# Tuning a nanobody against a phage tail assembly protein

The starting design was a nanobody (VHH) set against a phage tail assembly protein from Maridesulfovibrio, with CDR2 along the target's strands and CDR3 against its helices. All structures and binding outcomes here were computed, and none was measured.

Target sequence: MATITLEYPVEENGLKIDKLEMRRPKVRDQISAKKTSNADEDVEVKLFANLCEVSPAVIEDMDMKDYKTLQKEYKSFLS

Starting nanobody, numbered sequentially along its chain: EVQLVESGGGVVQPGGSLRLSCAASGSTVSGNTVAWYRQAPGKQRELVALILPGDITHSADSVKGRFTISRVNAKDTVYLQMNSLRPEDTALYYCYMTTWDDGTFSEYWGQGTLVTVSS

The predicted pose of the binder on its target:
Amino acid sequence: MATITLEYPVEENGLKIDKLEMRRPKVRDQISAKKTSNADEDVEVKLFANLCEVSPAVIEDMDMKDYKTLQKEYKSFLS
Amino acid sequence: EVQLVESGGGVVQPGGSLRLSCAASGSTVSGNTVAWYRQAPGKQRELVALILPGDITHSADSVKGRFTISRVNAKDTVYLQMNSLRPEDTALYYCYMTTWDDGTFSEYWGQGTLVTVSS
Repeated sequence: MATITLEYPVEENGLKIDKLEMRRPKVRDQISAKKTSNADEDVEVKLFANLCEVSPAVIEDMDMKDYKTLQKEYKSFLS
Repeated sequence: EVQLVESGGGVVQPGGSLRLSCAASGSTVSGNTVAWYRQAPGKQRELVALILPGDITHSADSVKGRFTISRVNAKDTVYLQMNSLRPEDTALYYCYMTTWDDGTFSEYWGQGTLVTVSS
């Protein structure tokens, strides 16, 4: 598990989310994200939403700087 | 099938306390996101408190310092401890849980439990 603090909180239904926790990815997580995504859905966004146990909308509403932090944390599980 | 059952609502005087319970069946609360929403008459439903995996919690500014969300995984139950209650906290309180299963995101709602704060 990795804890991510958001520099730019995401507002969901009037509540500000400034911290997430990402679990270690498994091959099944990537397969499931690809399998359930249609052509208009971003597979990585869906994968990160699943790994953080939030709706995809939470990831979609993130500042790009914080999204880069999520990408770095994801990559760190792979090295 | 996933079901959420709230309990613990009631009538209380201003300044009083209540603890709401949300019991899950058909799924666990461990590793899932669980939240409490409330809806007062004539108002939109609002998110009050949220507990994420790793027991990371968030709460609305209007209840910070007064309400605490927690969970007991062994009981598959999430709690909302409400202290220093105000008339403005009067509402129907709903438990809400989301799950990810085989790449599918699902949302579940309880039936609600009524909290009335009046003198």

Framework residues Tyr37 and Leu47 met target Asn13, while Leu50, Ile56 and His58 of CDR2 covered the target from Leu15 to Glu21. In CDR1, Thr33 hydrogen-bonded to the backbone of target Glu53. Trp100 and Phe105 of CDR3 both rested on target Pro56. Each mutant was built on, and compared with, the best design so far, called the working design.

## The CDR loops across the helices and strands

W100F was predicted to be very damaging. Trp100 had packed against target Lys46, Ala49, Asn50, Glu53 and Pro56 and hydrogen-bonded to the Val54 backbone. With phenylalanine, the nanobody could not be placed reliably, suggesting that the indole's breadth or its hydrogen-bond donor mattered.

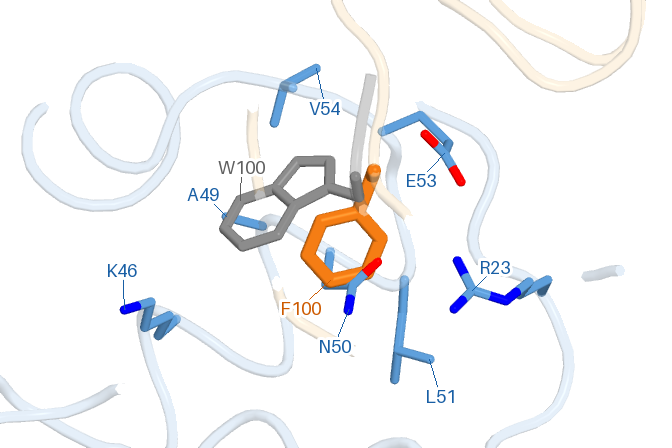
W100F overlaid on the earlier pose, with the old side chain gray, the new one orange and target residues, including Ala49, Asn50 and Val54, blue. These views use one predicted model apiece and draw its polar contacts as dashes; the text follows the consensus of the predictions, so the two can differ.

With G31H/L52W, predicted binding was much weaker. Gly31 had only grazed target Glu53, and Leu52 target Lys19, Leu20, Glu53 and Val54. No dependable pose emerged, perhaps because one of the larger side chains lacked room.

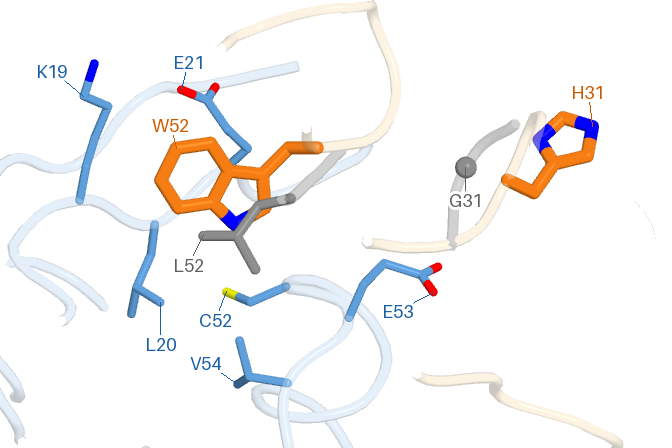
G31H/L52W near target Lys19, Leu20, Glu53 and Val54.

H58N/F105L was computed to be highly unfavorable. His58 had lain along the target strand, bonding to the backbone of Lys16 and Lys19, while Phe105 covered target Val54 to Pro56. Losing either ring could explain why the mutant's placement became uncertain.

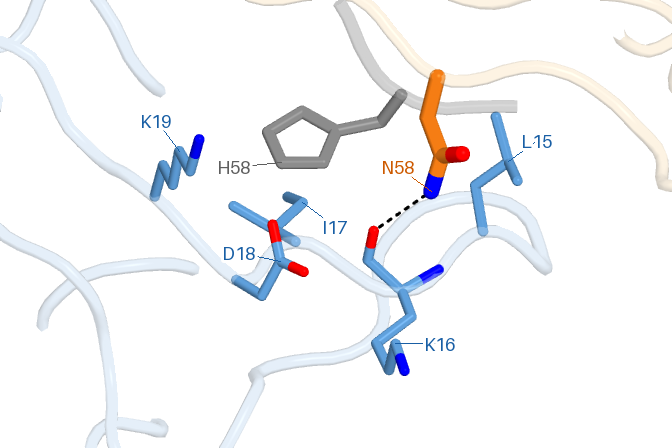
H58N beside target Leu15 through Lys19.

I56Y/W100N was expected to hurt badly. Ile56 had packed against target Lys19, Leu20 and Glu21, and no convincing complex formed after the changes. Asparagine offers little of tryptophan's surface, though the tyrosine may also have contributed.

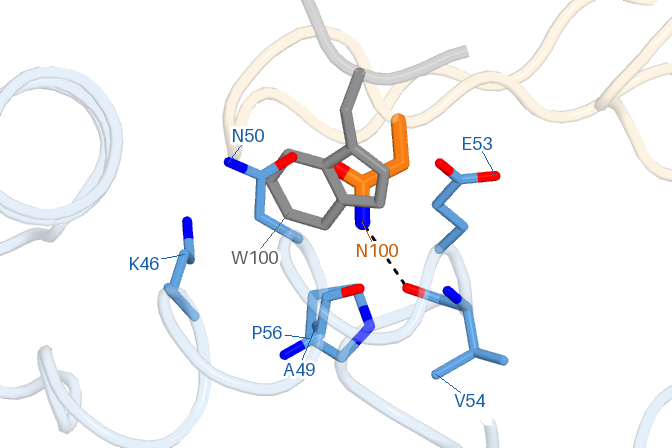
W100N among target Lys46, Ala49, Asn50 and Pro56.

N32R was predicted to strengthen binding and entered the working design. Both asparagine and arginine only brushed target Glu53, and binder Asp102 lost its hydrogen bond to target Ser32. These contacts did not explain the gain, although a positive charge near a glutamate is plausibly attractive.

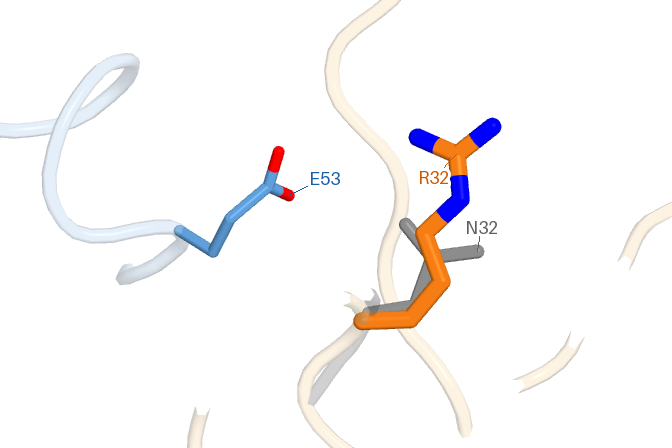
N32R near target Glu53.

Predicted binding was far weaker for L50I/W100Y. Binder position 50 traded target Ile17 for Leu15. Tyr100 kept the hydrogen bond to target Val54 but no longer reached Lys46 or Pro56. That lost packing may have mattered, but the two mutations were not separated.

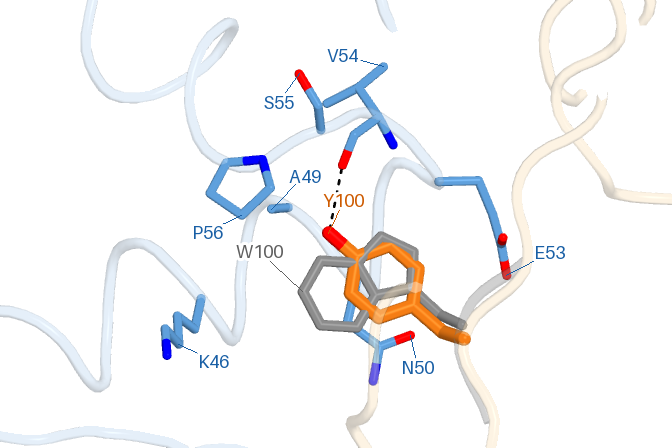
W100Y with target Lys46, Asn50, Val54 and Pro56.

G31V/G54S was predicted to weaken binding sharply. Val31 stayed at the margin, and Ser54 packed and hydrogen-bonded with target Glu21, previously held by the glycine backbone. Despite gains at target Asn13 and Ser32, CDR2 lost contacts with target Lys16, Ile17 and Leu20, suggesting a poorer fit along the strand.

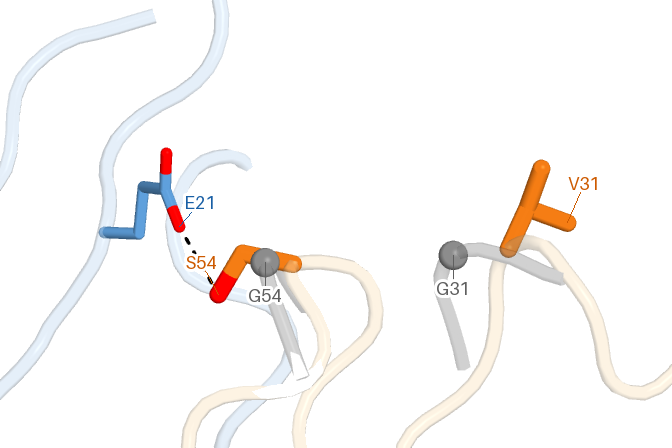
G31V/G54S with target Glu21.

G54T/F105Y was computed to be strongly unfavorable. Tyr105 covered target Ser55 and Pro56 as before, but Thr54 lacked glycine's backbone bond to target Glu21, and packing on target Ile17, Lys19 and Leu20 diminished. Both Gly54 replacements thus accompanied a looser CDR2, hinting that glycine suited this loop.

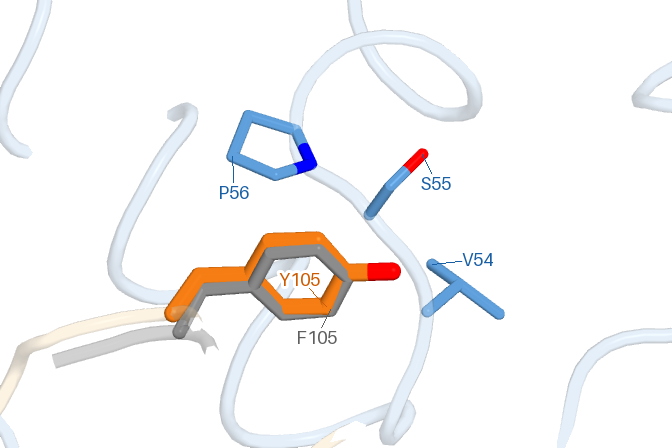
F105Y against target Val54, Ser55 and Pro56.

G103A was expected to hurt. Alanine packed against target Ser32, but glycine's backbone hydrogen bond to target Thr36 disappeared. Even a methyl group may have kept the loop from approaching the helix closely.

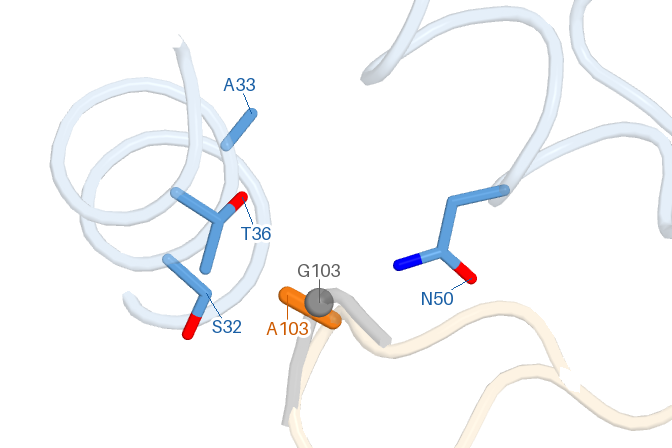
G103A beside target Ser32 and Thr36.

## The strand edge and nearby glutamates

P53A/H58S was predicted to be highly advantageous, and both mutations were carried forward. Ala53 gave up proline's packing on target Glu53. Ser58 kept target Leu15 and the backbone bond to Lys16 while releasing Ile17 and Asp18. Binder Leu50 moved from target Ile17 to Leu15, and binder Leu52 took up Ile17. The smaller residues may have let these leucines settle better, though neither mutation could be credited alone.

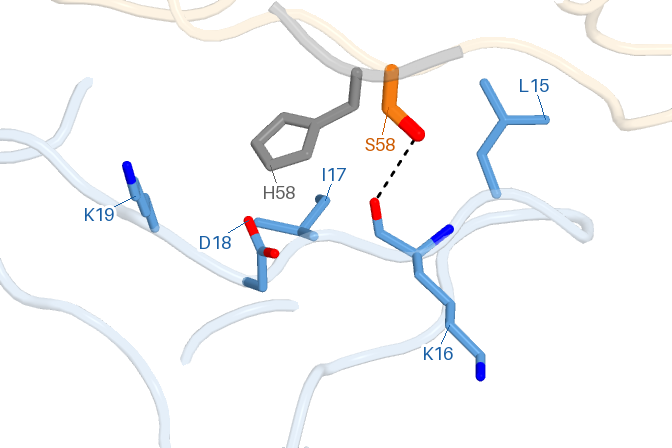
H58S along target Leu15, Lys16 and Ile17.

L52D/S59G was predicted to be severely damaging. Leu52 had packed against target Ile17, whereas Ser59 scarcely met target Leu15. The mutant had no trustworthy pose, possibly because a charge replaced a hydrophobic contact or glycine loosened the backbone.

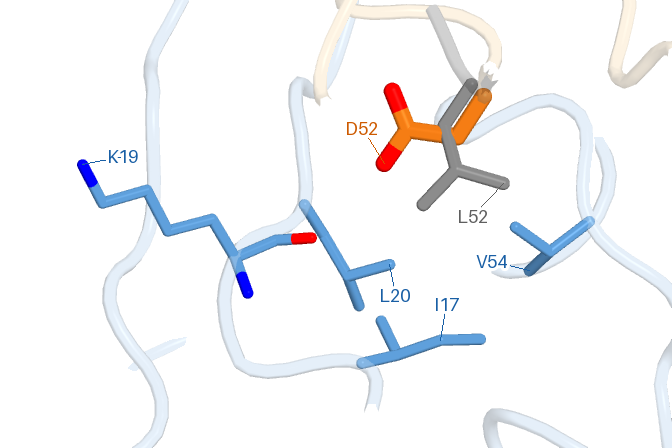
L52D overlaid on the earlier pose, near target Ile17, Lys19 and Leu20.

For T33K/A53R, predicted binding was stronger, and the pair joined the working design. Lys33 exchanged threonine's bond to the target Glu53 backbone for a salt bridge with target Glu12. Where alanine had made little contact, Arg53 packed against target Glu21, Arg23 and Glu53 and formed a salt bridge with Glu21. Complementary charge probably helped at one or both sites.

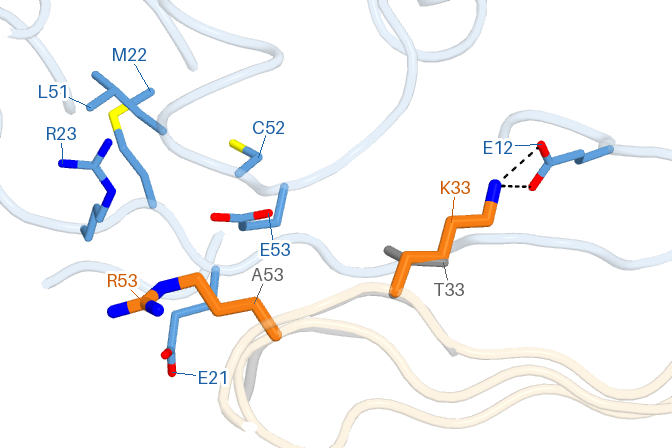
T33K/A53R with target Glu12, Glu21, Arg23 and Glu53.

T99R was predicted to be tolerated, with essentially no change, and was not kept. Arginine, like threonine, only skimmed target Glu53, so nearness to an acidic residue was apparently not enough.

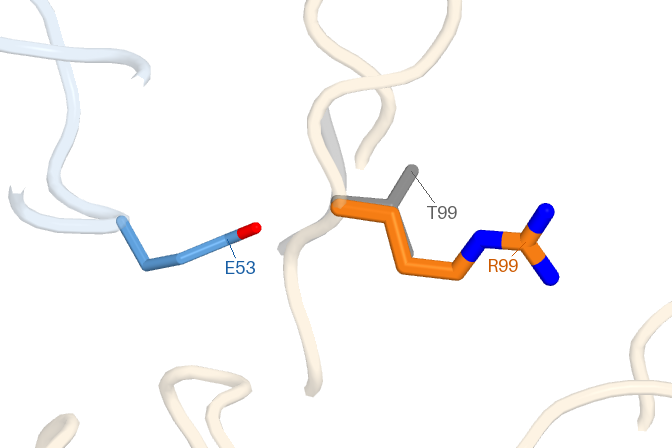
T99R near target Glu53.

L50Y/T99S was expected to hurt greatly. Leu50 had covered target Leu15 and Ile17, but Tyr50 bonded to target Glu21 in a shifted pose, and Ser99 made no lasting contact. The framework lost its hold on target Asn13, and binder Arg32 lost a salt bridge it had by then formed with target Glu53. The hydrophobic patch seemed to suit leucine better.

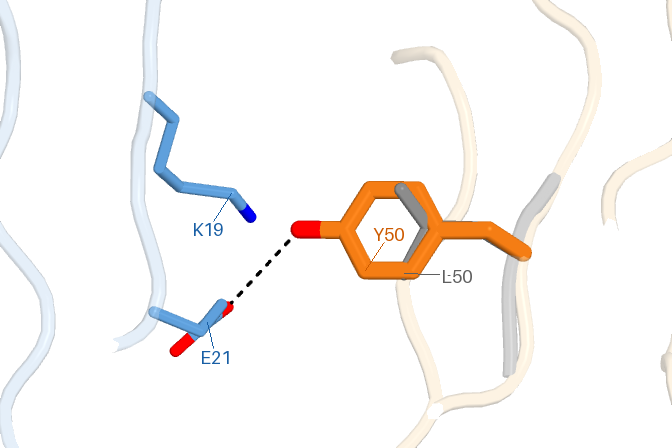
L50Y near target Lys19 and Glu21, with the old binder overlaid on the new pose.

## The helical face and adjoining loop

R53I/W100M was computed to be very unfavorable. Ile53 still packed against target Glu21 but could not form the salt bridge. Met100 retained only target Ala49 and Asn50, without tryptophan's hydrogen bonds, and neighboring CDR3 residues let go of target Thr36 and Pro56. Either mutation could have been costly.

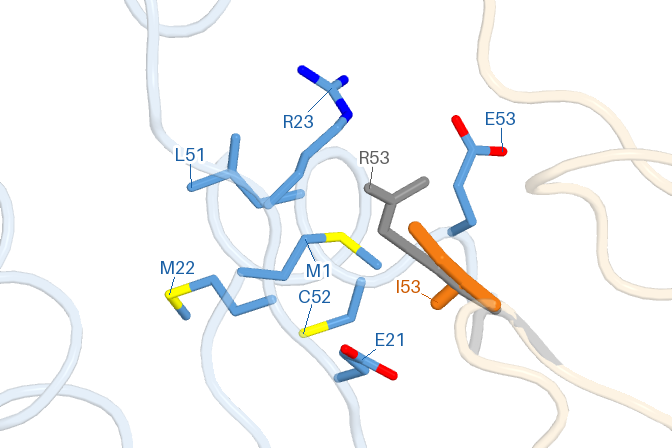
R53I among target Met1, Glu21, Cys52 and Glu53.

W100F, now made on the updated working design, was predicted to weaken binding. Phenylalanine preserved most of the packing but lost target Glu53 and the backbone bonds to target Ala49 and Val54. The penalty was milder than before, perhaps because the rest of the interface now held the pose.

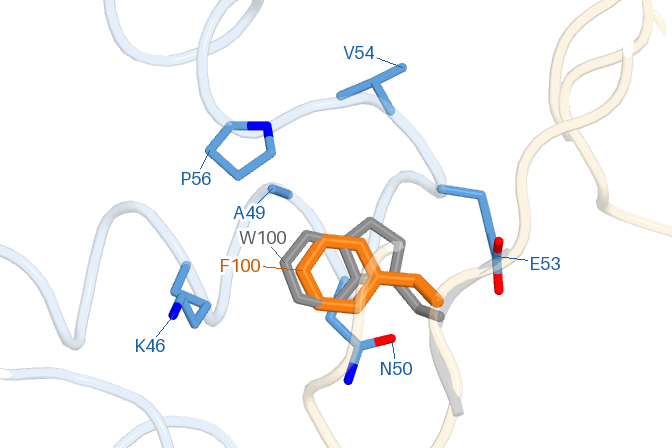
W100F with target Ala49, Glu53 and Val54.

## CDR2 along the strands

S58D was predicted to be highly damaging. Ser58 had hydrogen-bonded to the backbone of target Lys16, and with aspartate no reliable pose remained. Histidine and serine can both donate to a backbone carbonyl, whereas aspartate cannot, which may explain the loss.

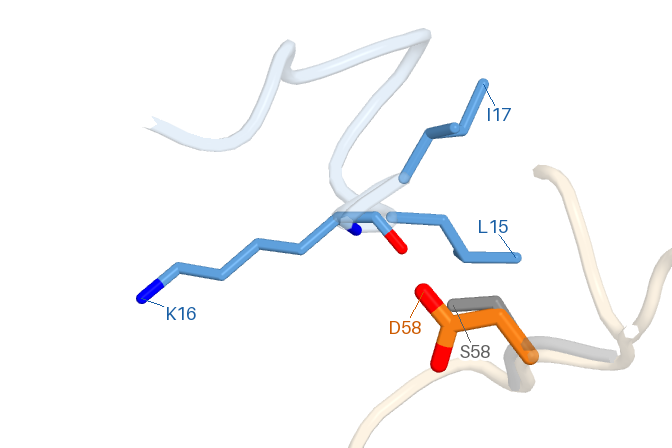
S58D overlaid on the earlier pose, beside target Leu15, Lys16 and Ile17.

With S58Q/S59F, predicted binding was much weaker. Gln58 lost the bond to target Lys16 and merely grazed Glu21, while Phe59 found no stable partner. The nanobody shifted, breaking Arg32's salt bridge and Tyr37's bond to target Asn13. Glutamine can donate hydrogen bonds, so its geometry, or the added phenylalanine, may have been the obstacle.

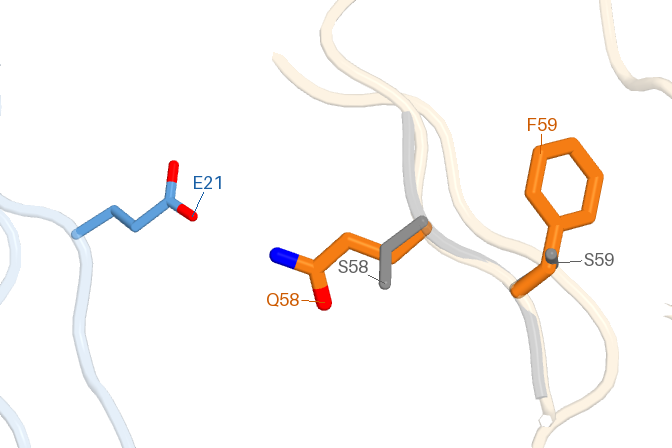
S58Q/S59F near target Glu21, with the old binder overlaid on the new pose.

L52P/R53F was expected to hurt severely. Pro52 gave up target Ile17, and Phe53 rested on target Met1 and Glu53 without arginine's bridge to Glu21. Binder Arg32, Tyr37 and Leu47 also lost contacts, suggesting that the disturbance spread beyond CDR2.

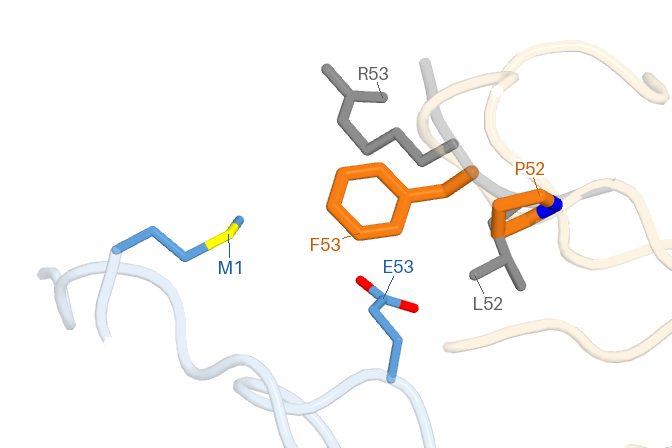
L52P/R53F near target Met1 and Glu53, with the old binder overlaid on the new pose.

## The whole interface

The best design carried N32R/T33K/P53R/H58S, and its predicted binding was far stronger than the starting design's, in a confidently modelled pose.

Final sequence: EVQLVESGGGVVQPGGSLRLSCAASGSTVSGRKVAWYRQAPGKQRELVALILRGDITSSADSVKGRFTISRVNAKDTVYLQMNSLRPEDTALYYCYMTTWDDGTFSEYWGQGTLVTVSS

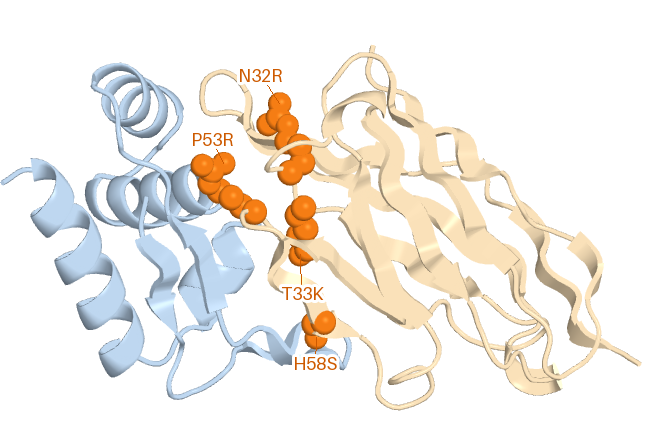
The final complex, with the target pale blue, the binder pale orange and the side chains of N32R/T33K/P53R/H58S as orange spheres.

At the target's helices, the predictions favored Trp100 for broad packing and backbone hydrogen bonding, supported by Gly103 and Phe105. Along the strands, they favored hydrophobic Leu50, Leu52 and Ile56, with Gly54 in the loop and a small hydrogen-bonding Ser58 facing target Lys16. Framework Tyr37 and Leu47 held target Asn13. Positive side chains at binder positions 32, 33 and 53 complemented target Glu53, Glu12 and Glu21, respectively.

The predictions disfavored shrinking Trp100, enlarging Gly103 or placing aspartate at position 58. Less directly, because the mutations came in pairs, they also argued against replacing the CDR2 leucines, adding a side chain at Gly54 or trading Arg53 for a hydrophobic residue.